# Minibinder mutations against a WYL domain-containing protein

The target is a WYL domain-containing protein, possibly a single domain of it. The site spans strands and flanking helices and loops, mixing aromatic and aliphatic side chains with charged ones.

Target sequence: MTLPPAEIDALVLGLRWVAARTEPALAEAARDALVRIAHVLPAARREALRDSGLRVGPSRTTAKVPAARLQAVREAVSAQQRLRFGYEDAHGQRSERIVWPFALAYFDEVPMLAAWCESREDFRHFRLDRIRQVRALEDRYLVPRATLLRRWQKAQGITPDWLDRS

Starting 75-residue minibinder: NAEDELDRAEFRAYMQEHMERARAAGRPADSPFAGFVFYMPPSDEVSREALALSPEGFRRFMRRDDRRQRRRLRR

Folding the sequences together gives this model.
Amino acid sequence: MTLPPAEIDALVLGLRWVAARTEPALAEAARDALVRIAHVLPAARREALRDSGLRVGPSRTTAKVPAARLQAVREAVSAQQRLRFGYEDAHGQRSERIVWPFALAYFDEVPMLAAWCESREDFRHFRLDRIRQVRALEDRYLVPRATLLRRWQKAQGITPDWLDRS
Amino acid sequence: NAEDELDRAEFRAYMQEHMERARAAGRPADSPFAGFVFYMPPSDEVSREALALSPEGFRRFMRRDDRRQRRRLRR
């Protein structure tokens, strides 16, 4: 099976983005995938891959969030686990939150968690650099993650088609 | 209450700053989430009942599910 050069470029750029912007476990998986893709390429394409100008700039915010925190949040989104954490607002006020995480957004500056907040009874967004002492709870929330996501999208005014295209 | 309003104001200010940076960088700003990459694992399940509810109806639905979940864990 032969992939056109543009498809290879898209895969490489996407995988390099993941390796640069996510926590170590997912970043390692992306690097491993790049190795596997390189093994199925002709030798000339392997050399072009190594010399490629396809680069992803470092994220200023990824360097400021401990890897273990980012991984715990991503895993809780994936597993529909309830999360407990301390949250510090811009004024230094702390609060304890229990949330139902359903999406993790990567910015150029700060990753952000979208979740249903139990105490606020509403969707809330949490900057990962302001989360402290994160712990996944043993129980999972029962509402399907996709239901939370679709209601959140409606509340935020996001059209569903940009999610459906991926 | 005032804590809830402060939380929302902080989020709105944060999103406005990112939208302004996106516009300055020449990226289209047709959404407050322009420039984000989302981790949203796929799911085959949705609750059509929950999707149709009013905001207050959804809060009641969510409270009911929380109680059901806690009862199951105590068994």

All structures here are computed, and each binding outcome is predicted from a modeled interface rather than measured. Each design is made from, and compared with, the template, meaning the best design so far.

## Design 1: E to R at position 45

The binder with E to R at position 45 is predicted to grip the target far more tightly, and becomes the template. Both side chains rest on target P144, so this loop's local contacts do not explain the gain. Elsewhere, the binder's N-terminus rearranges, bringing its E5 against target Y87.

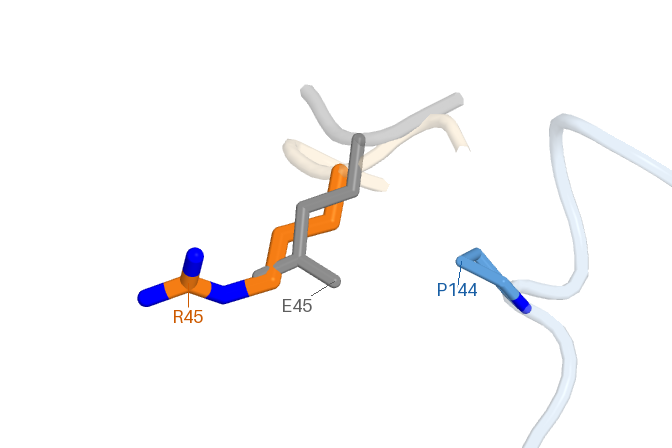
E to R at position 45 beside target P144, with the old side chain gray, the new one orange and the target's residues blue. In every panel, a dashed line is a polar contact in that particular model; only those that persist from model to model count as bonds in the text.

## Design 2: R to P at position 8, D to V at position 66

This pair brings a predicted affinity gain and is carried forward. In the first helix, proline trades a salt bridge with target D122 for contact with F123. In the third, valine stays against target W100 and removes a negative charge near E118. Better packing or reduced repulsion could be responsible.

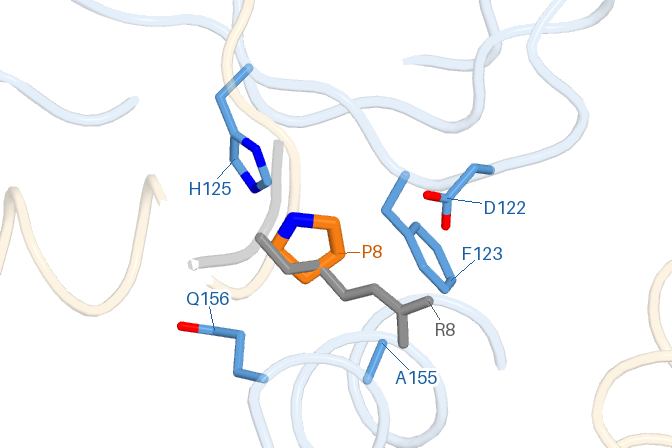
R to P at position 8, with target D122, F123, A155 and Q156.

## Design 3: N to E at position 1, S to Y at position 47

Introducing these mutations leaves predicted affinity about the same, and the template stays. Binder E1 adds salt bridges to target R127 and R130. The loop tyrosine reaches target L142 and V143 while keeping the backbone hydrogen bond to T147. Extra contacts need not improve a design.

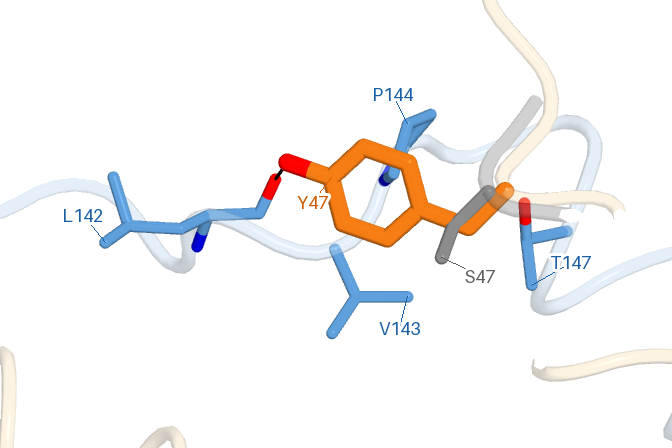
S to Y at position 47, with target L142, V143, P144 and T147.

## Design 4: A to Q at position 2, P to D at position 41

This form is predicted to hold the target less tightly and is set aside. Proline, just past the binder's strand, lies against target V77 and R145, whereas aspartate only grazes R145. Binder Q2 gains a backbone hydrogen bond to target R130. Either mutation could carry the cost.

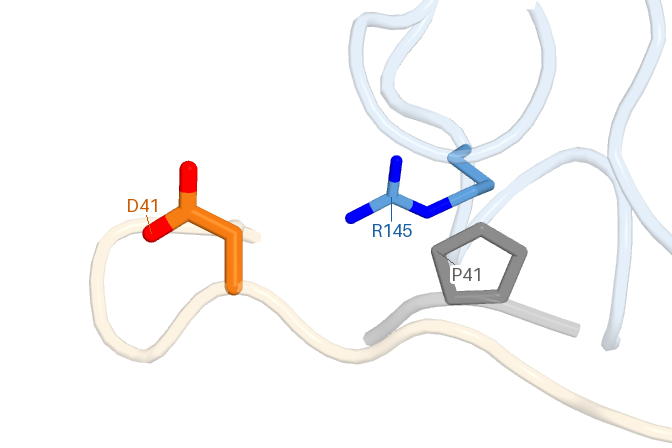
P to D at position 41 near target R145, with the old binder overlaid on the new pose.

## Design 5: P to R at position 42, M to W at position 62

The prediction for this pair is an affinity loss, so neither is kept. Binder position 42 retains its backbone hydrogen bond to target R145. In the third helix, methionine nestles among target W100, W116, V143 and L148. Tryptophan keeps the aromatic neighbors but meets target E118 and E121 in place of the aliphatic ones, suggesting a poorer fit to this hydrophobic patch.

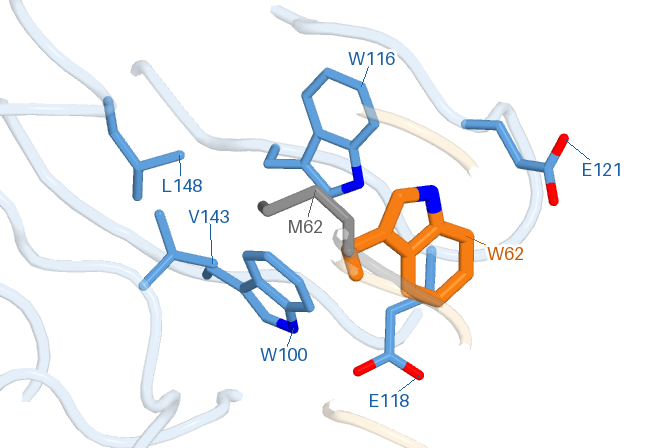
M to W at position 62, with target W100, W116, E118, E121, V143 and L148.

## Design 6: F to S at position 11, D to V at position 65

Making these changes lowers predicted affinity, and the template stands. In the first helix, phenylalanine touches target F107, M112, H125 and W152, while serine reaches only H125. Binder V65 gives up a hydrogen bond to target L142 but adds contact with V143. Losing the aromatic ring is a plausible cause, though it is not tested alone.

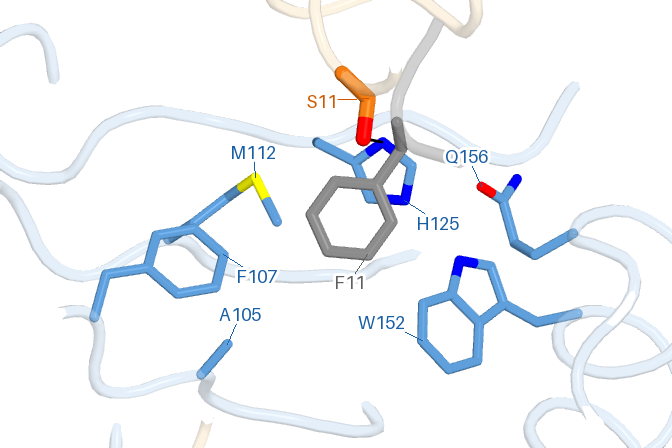
F to S at position 11, with target F107, M112, H125 and W152.

## Design 7: D to V at position 4, F to R at position 36

This variant is expected to grip far less tightly and is dropped. Valine in the N-terminal loop gains contact with target Y87 but forfeits the salt bridge to R130. On the binder's strand, arginine still meets target F107, although a charged side chain probably suits that ring less well than phenylalanine does.

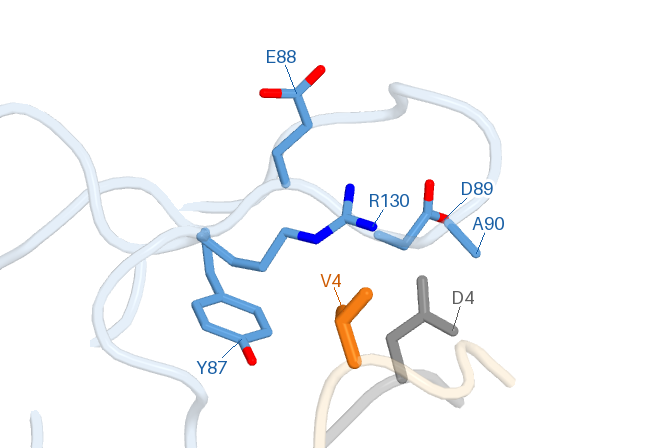
D to V at position 4, with target Y87, D89, A90 and R130.

## Design 8: V to I at position 37

V to I at position 37 registers as roughly neutral for predicted affinity and is not adopted. Both branched side chains lean on target W17, and the strand's backbone hydrogen bond to target Y106 persists. Isoleucine's added packing against that tyrosine appears to matter little.

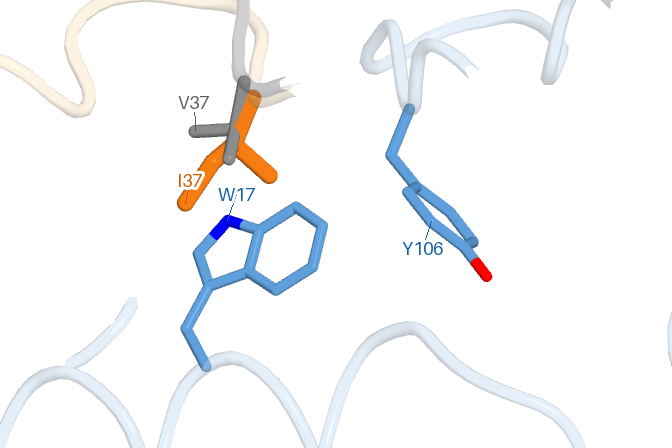
V to I at position 37, with target W17 and Y106.

## Design 9: M to G at position 40, P to A at 41, P to D at 42, D to A at 65

Together these mutations leave predicted affinity essentially unchanged, and none is kept. The binder's loop loses packing against target V77, A103, L149 and W152, and its helical A65 only brushes the target. A new salt bridge from binder D42 to target R145 may compensate, or the lost packing may contribute little.

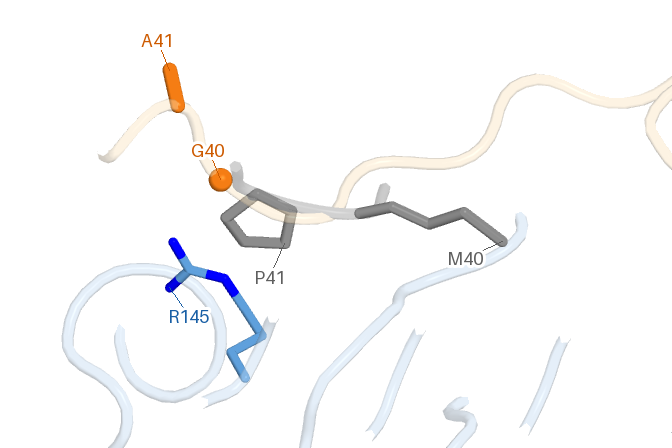
M to G at position 40 and P to A at 41 near target R145, with the old binder overlaid on the new pose.

## Design 10: A to E at position 2, F to M at 36, A to W at 50, V to I at 66

This form has a far weaker predicted grip and is discarded. Binder E2 finds no lasting partner, while binder W50 adds contact with target V143 and T147, and binder I66 with target E118. Methionine still touches target F107, but binder F11 and M15 lose it. Disturbed packing around that ring may be the cause, though no mutation is isolated.

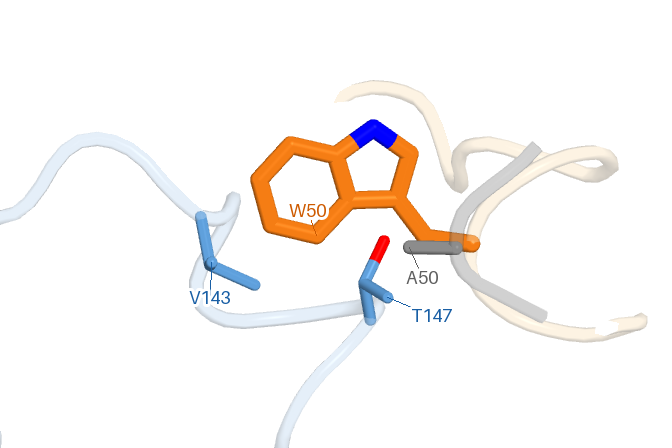
A to W at position 50, with target V143 and T147.

## Design 11: E to D at position 5

Little change in affinity is predicted for E to D at position 5, so the template remains. The shorter acid preserves this loop's salt bridges to target R97, R120 and R124 and its packing against target Y87 and F126. This basic patch seems to accept either length.

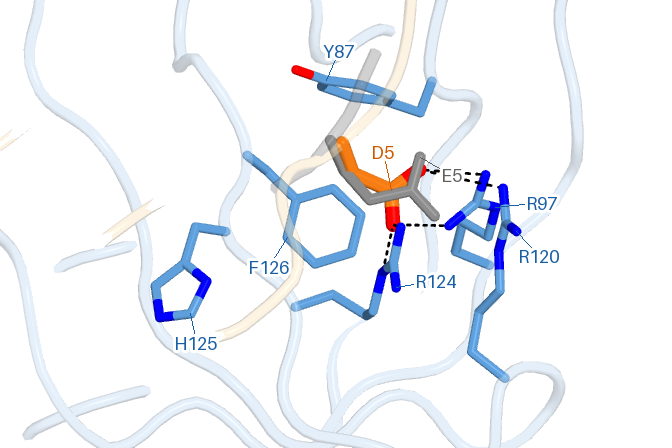
E to D at position 5, with target Y87, R97, R120, R124 and F126.

## Design 12: A to Q at position 2, A to D at position 50

Introducing this pair reduces predicted affinity, and neither goes forward. Glutamine makes no stable contact. Aspartate in the second helix keeps the backbone hydrogen bond to target R151 and settles against T147. It may displace the preceding loop, since binder S47 loses its bond to target T147 and binder R45 leaves target P144.

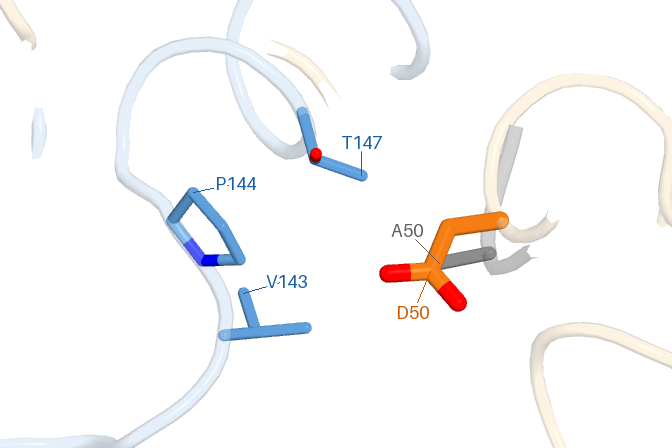
A to D at position 50, with target V143, P144 and T147.

## Design 13: D to K at position 7, F to M at 36, Y to V at 39, V to W at 46

This binder is predicted to hold on far less tightly and is not retained. On the strand, tyrosine lies against target R74, V77 and L104 and pairs with the L104 backbone. Valine keeps none of this, and binder M36 leaves target F107, so the strand has probably slipped. Binder K7 stays on target R124, while binder W46 loses the packing against target A146.

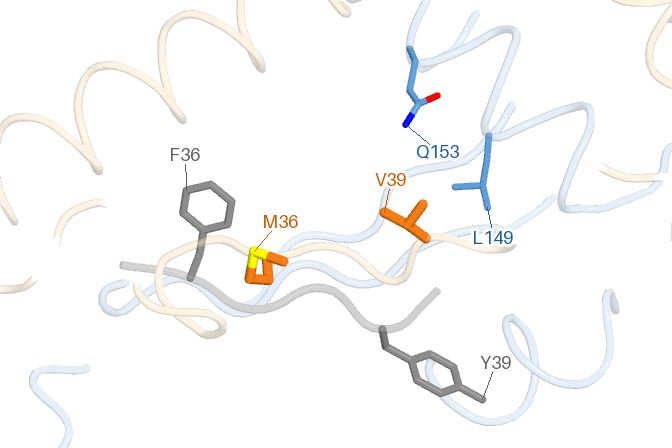
Y to V at position 39 and F to M at 36, with target L149 and Q153 and the old binder overlaid on the new pose.

## Design 14: V to P at position 46, S to H at position 47

The prediction here is an affinity gain, and both mutations join the template. Proline extends valine's contact with target A146 to T147, while histidine preserves serine's contacts with target P144 and T147. Binder S43 and D44 also gain contacts, although binder R45 loosens from target P144. Proline may stiffen the loop in a useful shape, but its effect cannot be separated from histidine's.

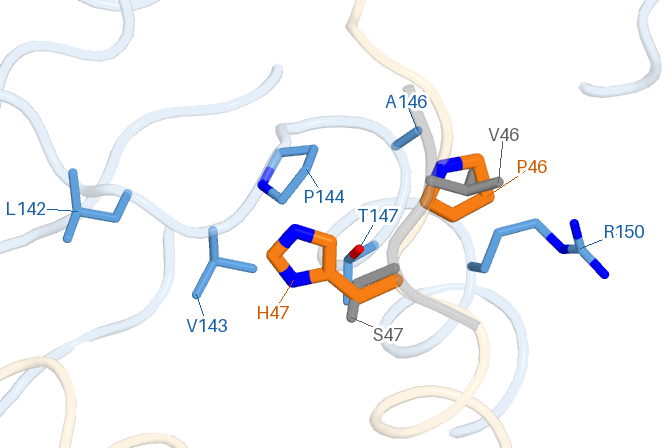
V to P at position 46 and S to H at 47, with target P144, A146 and T147.

## Design 15: E to D at position 3, S to G at 31, R to E at 45, D to A at 65

Adding these mutations raises predicted affinity, and all are carried forward. Binder D3 swaps hydrogen bonds with target A90 and H91 for a salt bridge to R120. Binder A65 stays on target W100, position 31 remains off the interface, and position 45 only skims the target with either charge, so arginine there seems dispensable in this context. Binder D44 gains a salt bridge to target R140, making better charge pairing one possible explanation.

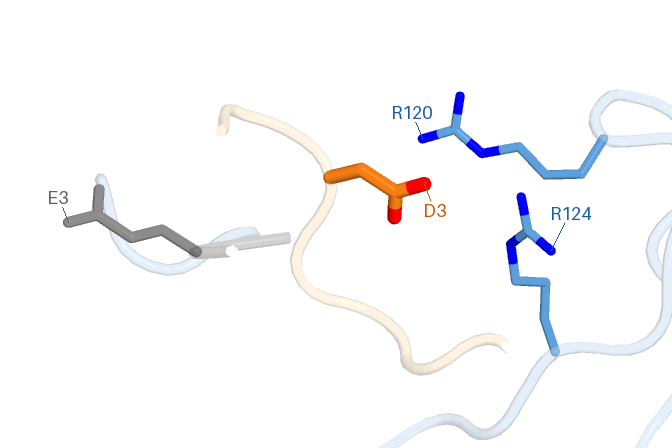
E to D at position 3 near target R120 and R124, with the old binder overlaid on the new pose.

## Design 16: F to Y at position 38, M to E at position 62

This double mutant is predicted to grip far less tightly, and the template stays. The strand's tyrosine retains target A105 and W152 and adds W162. Glutamate hydrogen-bonds to target W116 but loses V143 and L148 and sits near the like-charged E121. Placing an acid in this hydrophobic patch is the likelier cost.

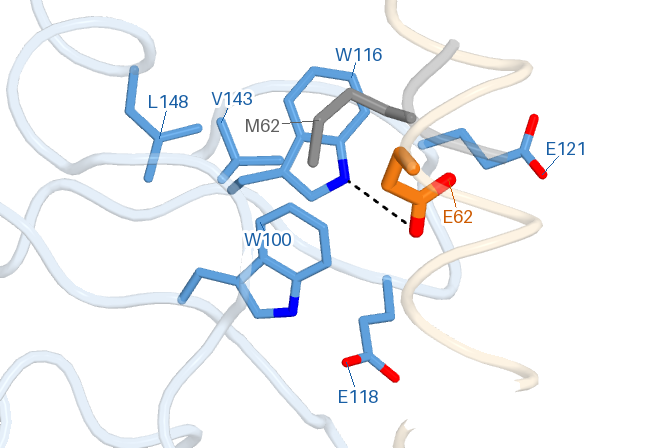
M to E at position 62, with target W100, W116, E121, V143 and L148.

## Design 17: Y to H at position 14, Y to W at position 39

This pair comes out about neutral for predicted affinity and is not adopted. In the first helix, histidine keeps target F107 and exchanges M112 packing for a hydrogen bond to E109. Tryptophan preserves tyrosine's contacts along the strand and adds target Y106, suggesting room for either large ring.

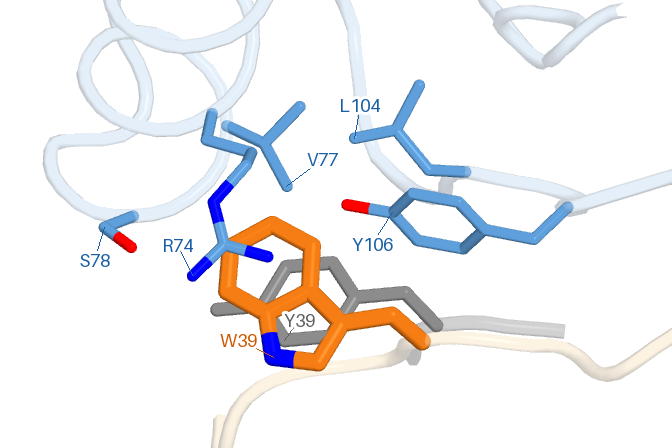
Y to W at position 39, with target R74, V77, L104 and Y106.

## The resulting binder

Design 15 is the best overall, with a confidently modeled interface and far better predicted binding than the start. It carries E to D at position 3, R to P at 8, S to G at 31, V to P at 46, S to H at 47, D to A at 65 and D to V at 66. Position 45 is back to glutamate.

Final sequence: NADDELDPAEFRAYMQEHMERARAAGRPADGPFAGFVFYMPPSDEPHREALALSPEGFRRFMRRAVRRQRRRLRR

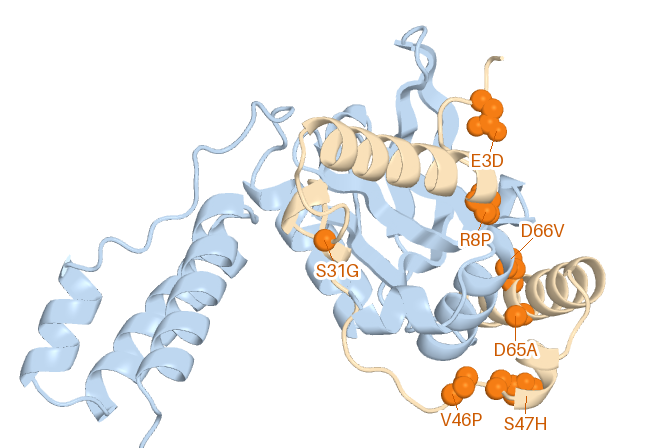
The final complex, with the target pale blue, the binder pale orange and side chains that differ from the start as orange spheres.

## What this target wants from a binder

Most mutations come in groups, so preferences at single positions are inferred. The predictions favor aromatic binder residues at the center of the interface: F11 and F36 against target F107, and tyrosine or tryptophan at 39, on a strand paired with target L104 and Y106. Valine and isoleucine both serve at binder position 37. Around target W100, they favor methionine at binder position 62 and small nonpolar residues at 65 and 66.

Toward the edges, the predictions favor acids at binder positions 3 to 5, facing the target's arginines, along with proline at 8 and the proline-histidine pair at 46 and 47.

They disfavor designs that replace binder F36, shrink F11 or Y39, or put tryptophan or glutamate at 62. Designs that replace binder A2 along with P41 or A50 also fare worse.